The surface that this binder covered was a patch of beta strands, rich in glycine, next to a loop carrying exposed hydrophobic side chains. It belonged to a VapA/VapB family virulence-associated protein from Pseudomonadota, possibly one domain of a longer chain. All the structures and binding effects here are model predictions, not experimental findings.

The target's sequence was: MDDAKLNFDPNLAAREFANSMAGLLAQDQINAATADMLGAAAANQYPAKCSIISAIFYLRFTIEVTADRGYGRVLKTFTGNAGGISSPGGGALFGTVFTNDINRLYAETVSFQFNSSPVMLNVNFFSKGHAFLGNYMSGGVSTVGGTGGGSGHWK

We began with this 69-residue, three-helix minibinder: NEARERYYQAAAKEIFELVQYGFYDEALRLIDEAEAVAKRYPDDPISQEFLEFLADMREDTEERKARAQ

Predicted starting complex, target first:
């Protein structure tokens, strides 16, 4: 995988979060979460794979942190459903979870926000207080485009 | 029919966003509103599928609201 396929725009993720939360959270809460989202690439890395199932009214995300970059042994699984516009499609995406506290990510994630383009998938994980806990990044999904969010958890 | 499907999809997206950010009472109100619309067209298969989706979303939203209290 070359660096162009990891050309994630964290400013897009932060803007979509801020737009979604405008009028719902205090601006200082929004600013704190977006600042953390912009710094996520420097966090610890954990190999992970993702699949997305498109239904008529929602997308189902499954993200699995694995023991290594062979992506075989699953250690923890995130599931979440989101609204969003998508094309039909499938298959697994292979990427990385970035977080400075993997155990907090597992324990406290209650929601997520995604950004998808032909070259990048980004999924951002949030706590009950809307703190940014980490993200998932991979190469793109030609069959899932746009942004959205929903609830989800690790188990 | 196409306008109705677009309404259902937009409502679903908004419900997910409200639940995502913890606005459960607002999500339940939107679920009620969308349900009333879908029930006006019960013979339409897309309305039937949407009603099933709304029932699942209501159950999930109420469970999350209970855990947050």
């Amino acid at each position: 995988m070359d660096d162009a396929k990891l050309n994630f725009d964290p400013n897009l993720a932060a803007r979509e979060f801020a737009n979604s939360m405008a009028g719902l959270l205090a601006q200082d809460q929004i600013n704190a979460a977006t600042a953390d989202m912009l710094g996520a690439a420097a966090a610890n890395q954990y190999p992970a794979k993702c699949s997305i199932i498109s239904a008529i009214f929602y997308l189902r995300f499954t993200i699995e942190v694995t023991a290594d970059r062979g992506y075989g042994r699953v250690l923890k699984t995130f599931t979440g459903n989101a609204g969003g516009i998508s094309s039909p499609g499938g298959g697994a995406l292979f990427g990385t979870v970035f977080t400075n506290d993997i155990n907090r990510l597992y324990a406290e994630t209650v929601s997520f926000q995604f950004n998808s383009s032909p070259v990048m998938l980004n999924v951002n994980f949030f706590s009950k207080g809307h703190a940014f806990l980490g993200n998932y990044m991979s190469g793109g999904v030609s069959t899932v485009g746009g942004t959205g969010g929903g609830s989800g958890h690790w188990k | 029919n196409e306008a109705r499907e677009r309404y259902y999809q937009a409502a679903a997206k908004e419900i997910f966003e409200l639940v995502q950010y913890g606005f459960y009472d607002e999500a339940l109100r939107l679920i009620d509103e969308a349900e009333a619309v879908a029930k006006r067209y019960p013979d339409d298969p897309i309305s039937q599928e949407f009603l099933e989706f709304l029932a699942d979303m209501r159950e999930d939203t109420e469970e999350r609201k209970a855990r947050a209290q």

Its first helix set Tyr8, Gln9 and Ala12 against the target's Phe57, then continued across the strands. Its third helix met that same ring with Ile46, Phe50 and Phe53. A script chose the edits, and each candidate was compared with the working design, the best so far.

The first candidate, F53Y + R67N, was predicted to be deleterious. The binder's Phe53 had rested on the target's Phe57 and Tyr58, while Arg67 only grazed target Lys128. An added hydroxyl may have suited that aromatic contact poorly, but no reliable pose emerged to show it.

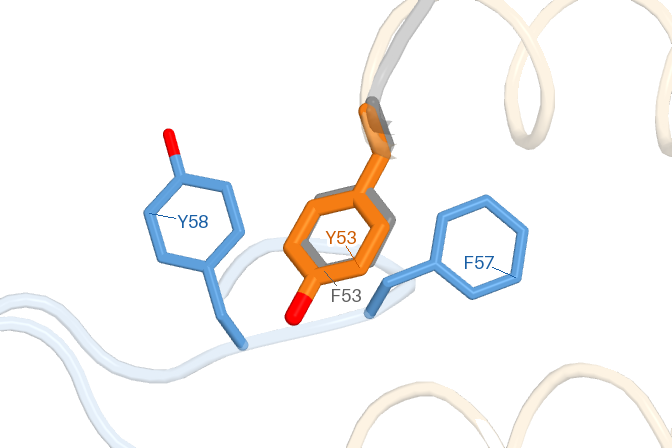
F53Y on the earlier pose beside target Phe57 and Tyr58, with the old side chain gray, the new one orange and target residues blue. Each close-up shows one of several predicted models, with close polar atoms joined by dashes; the text counts only contacts that most of the models share.

A12L + F16Q + I46F was predicted to be strongly deleterious. The binder's Ala12 and Ile46 both bordered target Phe57, so larger side chains may have crowded it. Its Phe16 had covered target Tyr58 and Asn81 through Gly83; where glutamine would sit remained uncertain.

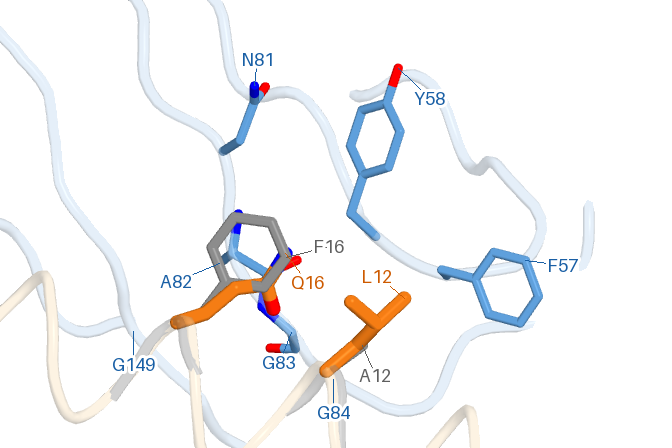
F16Q and A12L on the earlier pose, near target Phe57, Tyr58 and Gly83.

For Y21L + F53Y + R64Q, the prediction was deleterious. The binder's Tyr21 had lain against target Met21 and His130, and Arg64 against Ser151. With Phe53 altered too, three separate contacts changed together, and the binder could not be placed with confidence.

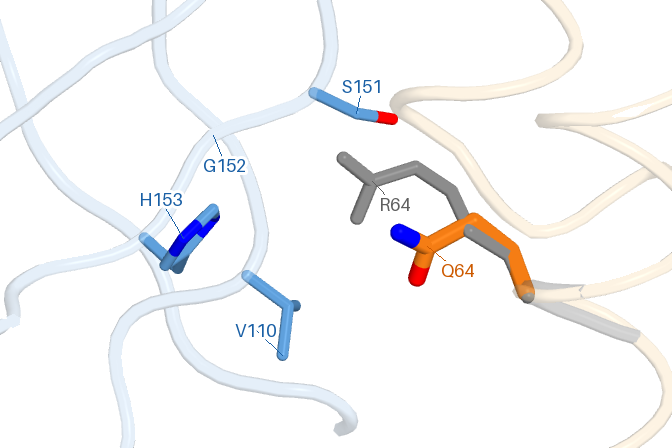
R64Q on the earlier pose, near target Ser151 and His153.

E5V + F16N was predicted to be deleterious. The binder's Glu5 only brushed target Ile56, making the replacement of the well-packed Phe16 with a polar amide the likelier cause, though the uncertain pose left this open.

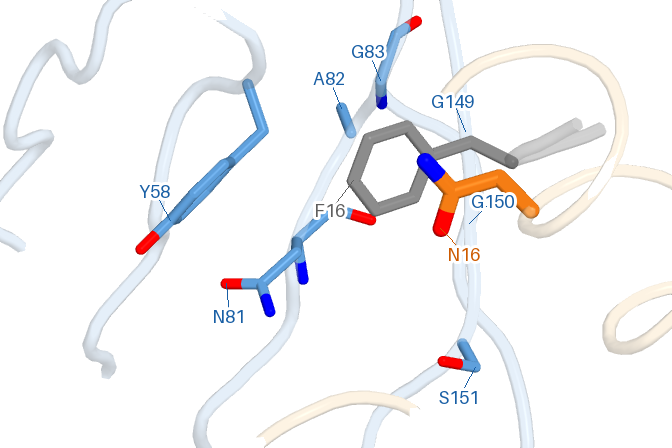
F16N near target Tyr58, Asn81 and Gly83.

Next, F16W + F53Y was predicted to be deleterious. Both binder positions had touched target Tyr58, and both stayed aromatic while growing larger. No dependable pose remained, so aromatic character alone was apparently not enough.

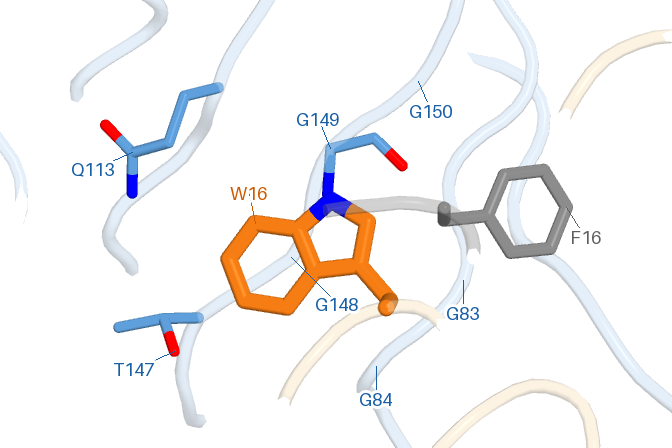
F16W near target Gly83, Gln113 and Gly149.

A deleterious effect was predicted for E5D + Y21R + E49D. Two binder glutamates that skimmed the target's Ile56 loop were shortened, and the ring against target Met21 and His130 became a flexible, charged chain. That may have cost packing, but the new arrangement was unresolved.

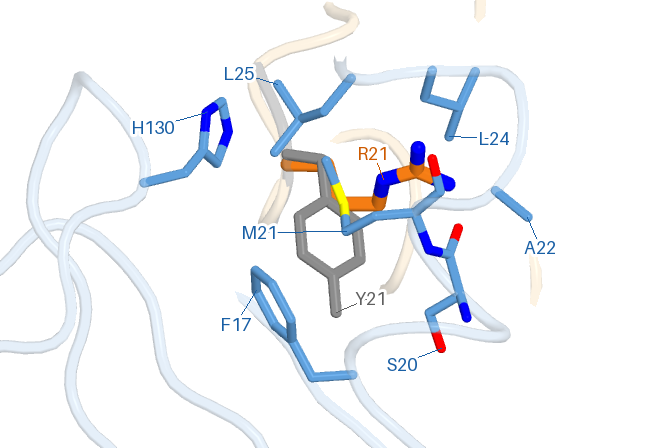
Y21R on the earlier pose, near target Met21, Leu24 and His130.

Q9N + F16V was predicted to be deleterious, with no trustworthy pose. The binder's Gln9 had hydrogen-bonded to the backbone of target Ile56, and asparagine, one carbon shorter, might not have reached. Valine also replaced the Phe16 ring with a branched side chain that helices tend to disfavor.

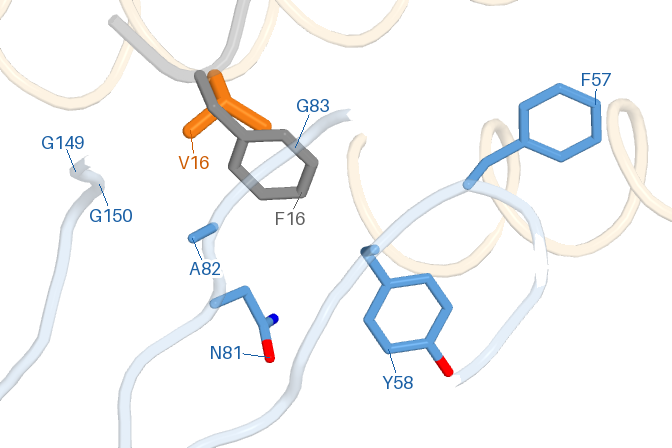
F16V near target Tyr58, Ala82 and Gly83.

With A12M + E17Y + I46Q, the predicted effect was strongly deleterious, and the docking was unsettled. The binder's Glu17 had made no lasting contact, but Ala12 and Ile46 both touched target Phe57. Extra bulk at one and polarity at the other plausibly disturbed the hydrophobic fit around that ring.

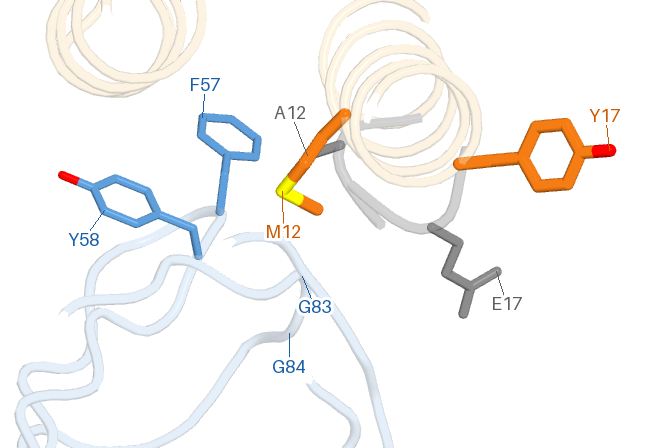
A12M and E17Y near target Phe57, Tyr58 and Gly83.

Q20K + F53V + D60K was predicted to be deleterious. The binder's Gln20 had hydrogen-bonded to the backbone of target Phe112 and Gly150; its amide could both donate and accept, whereas lysine only donates. Valine removed the Phe53 ring, and Asp60 had no stable contact to lose. No clear pose resulted.

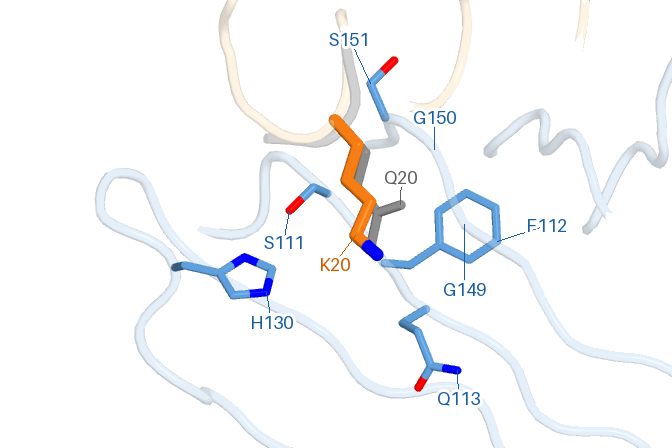
Q20K near target Phe112, Gln113 and Gly150.

The prediction for F16T + Q20F + F53L was deleterious. Phenylalanine could not supply the side-chain hydrogen bonds of the binder's Gln20, and both rings touching target Tyr58 were gone. Without a reliable pose, these losses could not be separated.

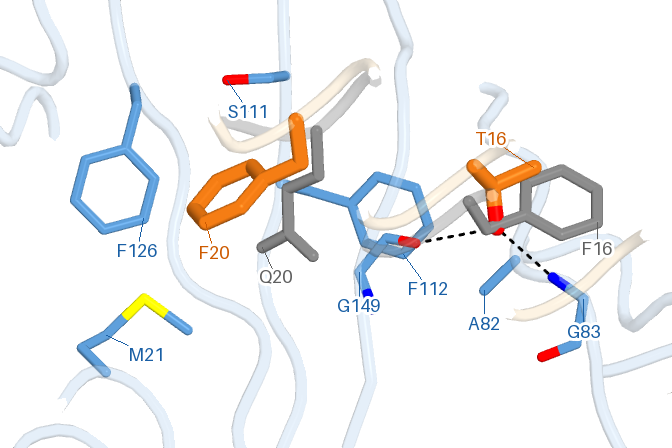
Q20F and F16T near target Gly83, Phe112 and Gly149.

A12G + E49A + R64Y was predicted to be deleterious, its placement uncertain. Glycine removed the binder's methyl group against target Phe57 and may have loosened the first helix. The binder also gave up Glu49's faint loop contact and carried a rigid ring where Arg64 had met target Ser151.

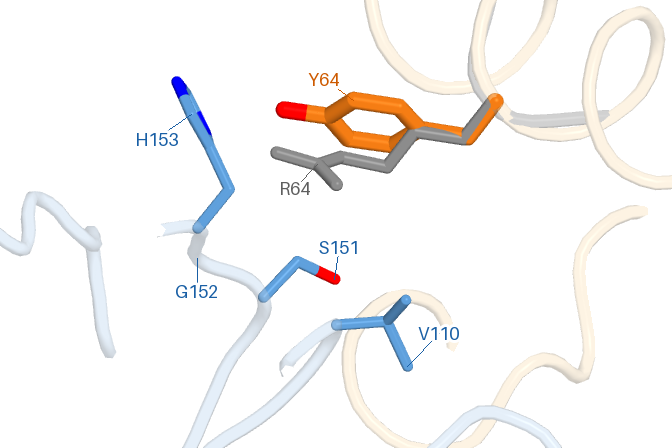
R64Y on the earlier pose, near target Ser151 and His153.

K13R + Q20K was predicted to be deleterious. The binder's Lys13, against target Gly83, kept its charge as arginine, so losing the Gln20 amide seemed the more drastic change. No firm pose was available to confirm that.

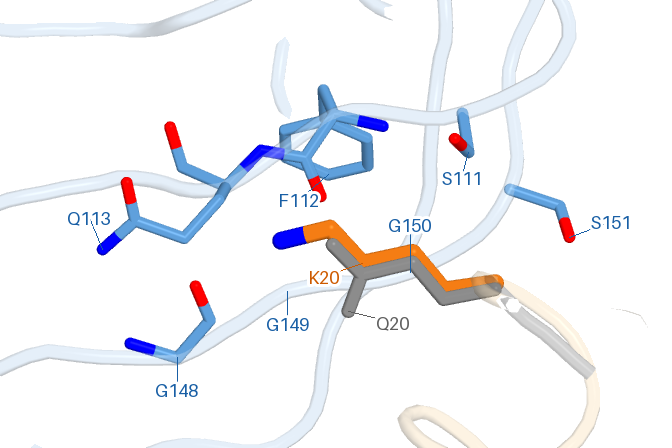
Q20K on the earlier pose, near target Ser111, Phe112 and Gly150.

For K13R + F53H, a deleterious effect was predicted. Histidine offered target Phe57 and Tyr58 a smaller, more polar ring, though the pose was doubtful and the arginine could have contributed.

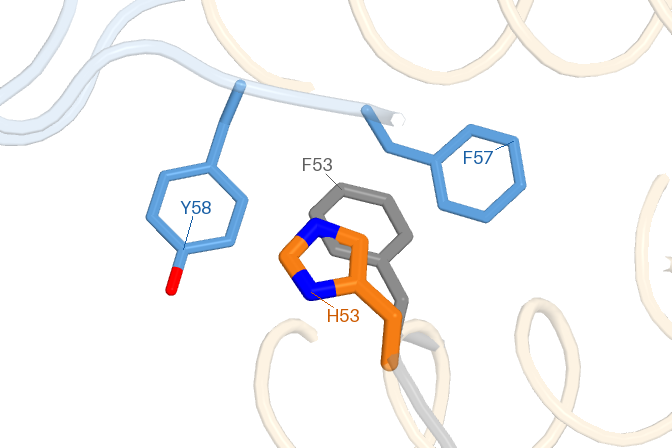
F53H on the earlier pose, beside target Phe57 and Tyr58.

K13I + E17F + F23Y was predicted to be deleterious and gave no convincing pose. It made two charged positions on the binder's first helix hydrophobic, one beside target Gly83, and added a hydroxyl to the loop residue touching target Leu24. The old contacts offered no clear explanation.

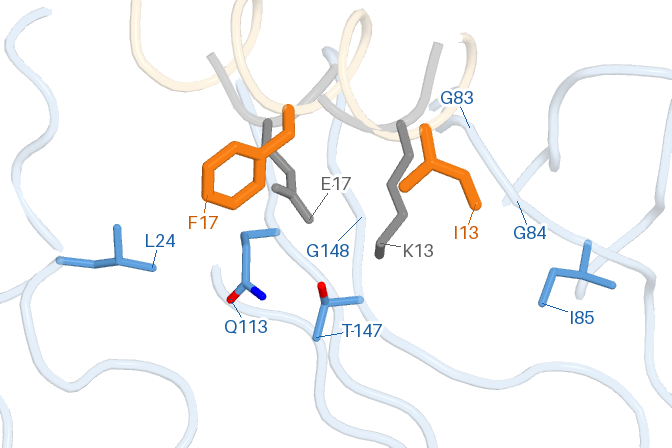
K13I and E17F near target Gly83, Gly84 and Thr147.

K13R + I46N + F53V was predicted to be deleterious. Besides the arginine swap, it made the binder's Ile46 polar and shrank Phe53, probably thinning the cover over target Phe57. The modelled placement was unreliable.

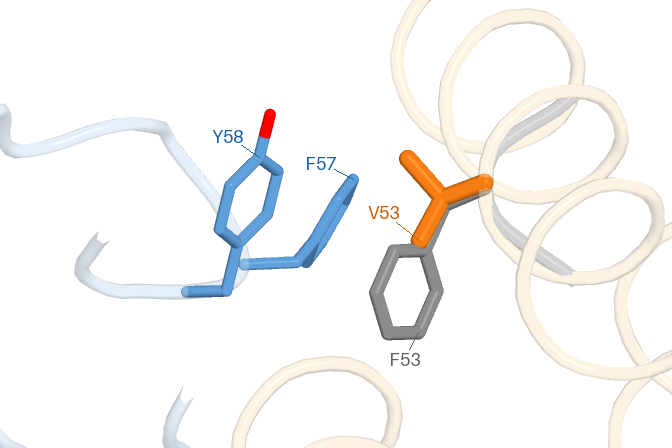
F53V on the earlier pose, beside target Phe57 and Tyr58.

F23Y + M57F was predicted to be beneficial and became the working design. The binder's Tyr23 lost the contact that Phe23 had made with target Leu24, and binder position 57 made no consistent contact before or after. The contacts therefore did not explain the gain.

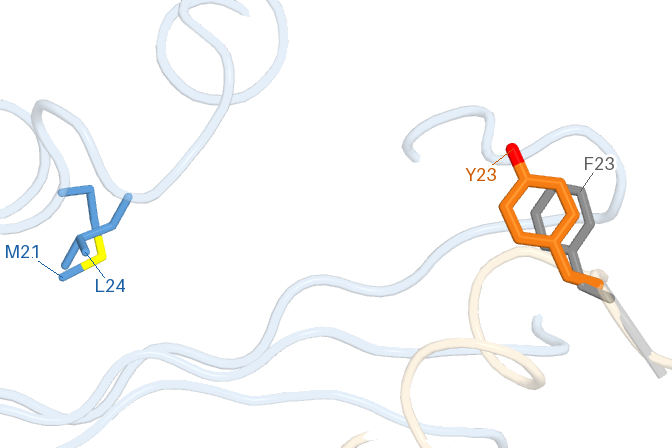
F23Y near target Met21 and Leu24.

On that background, F50L + F53W + R64K was predicted to be strongly deleterious, with no secure pose. Shrinking the binder's Phe50 while enlarging Phe53 may have spoiled their joint fit against target Phe57. The Arg64 contact with target Ser151 was altered as well.

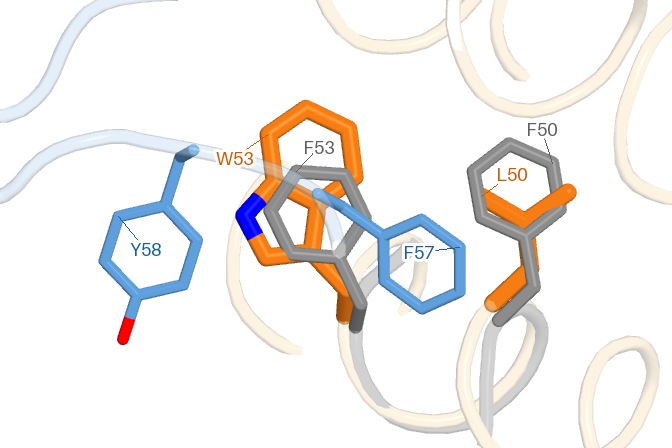
F53W and F50L on the earlier pose, beside target Phe57 and Tyr58.

F16S + R29E + R64A was predicted to be strongly beneficial and became the working design. Where the binder's Phe16 had spread from target Tyr58 to Gly83, Ser16 touched Gly83 and hydrogen-bonded to the backbone of Gly83 and Gly149. Glycines leave their backbone accessible, and serine, the smallest residue tried here, may have let the helix approach it more closely. Ala64 only grazed target Ser151, and binder position 29 stayed out of contact.

Elsewhere, the binder's Val19 now met target Ser151, Glu49 settled on Ile56, and the Gln20 backbone bonded to Ser111. Lys13 lost its contact with target Gly83, and Gln20 its bond to Gly150. This suggested a shift in the binder's seating, which could not be credited to any one edit.

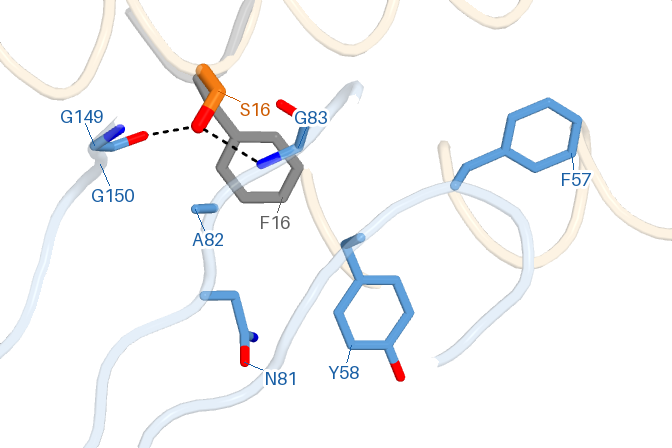
F16S near target Tyr58, Gly83 and Gly149.

That was the best design overall, carrying F16S + F23Y + R29E + M57F + R64A. It had a confidently modelled interface and was predicted to be far better than the start.

Its sequence was: NEARERYYQAAAKEISELVQYGYYDEALELIDEAEAVAKRYPDDPISQEFLEFLADFREDTEEAKARAQ

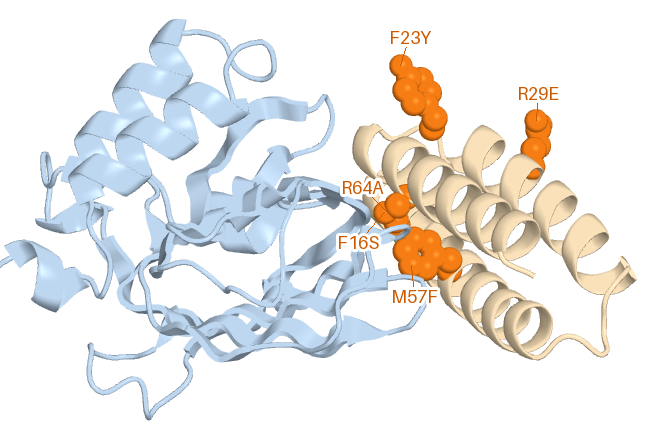
The final complex, with the target pale blue, the binder pale orange and side chains that differ from the start as orange spheres.

So what did this target want? The predictions favored a hydrophobic cradle for its Phe57, built from the binder's Tyr8, Ile46, Phe50 and Phe53, with Gln9 alongside. Over the glycine-rich strands, they favored a small hydrogen-bonding serine at binder position 16, supported by Val19, Gln20 and Lys13, which finally bonded to the backbone of target Thr147. Binder Tyr21 covered target His130, and the binder's own Phe57 ended up against target Tyr58 and Asn81. Polar contacts completed the interface, running from binder Asp60, Arg67 and the Ala68 backbone to target Asn81, His153 and Lys128, respectively.

The predictions disfavored candidates that replaced binder Ala12, Gln20, Ile46 or Phe53, or that put anything larger than serine in place of Phe16. Since every edit came with others, these were trends rather than isolated effects: keep the fit around the target's exposed ring, and offer its open backbone something small and polar.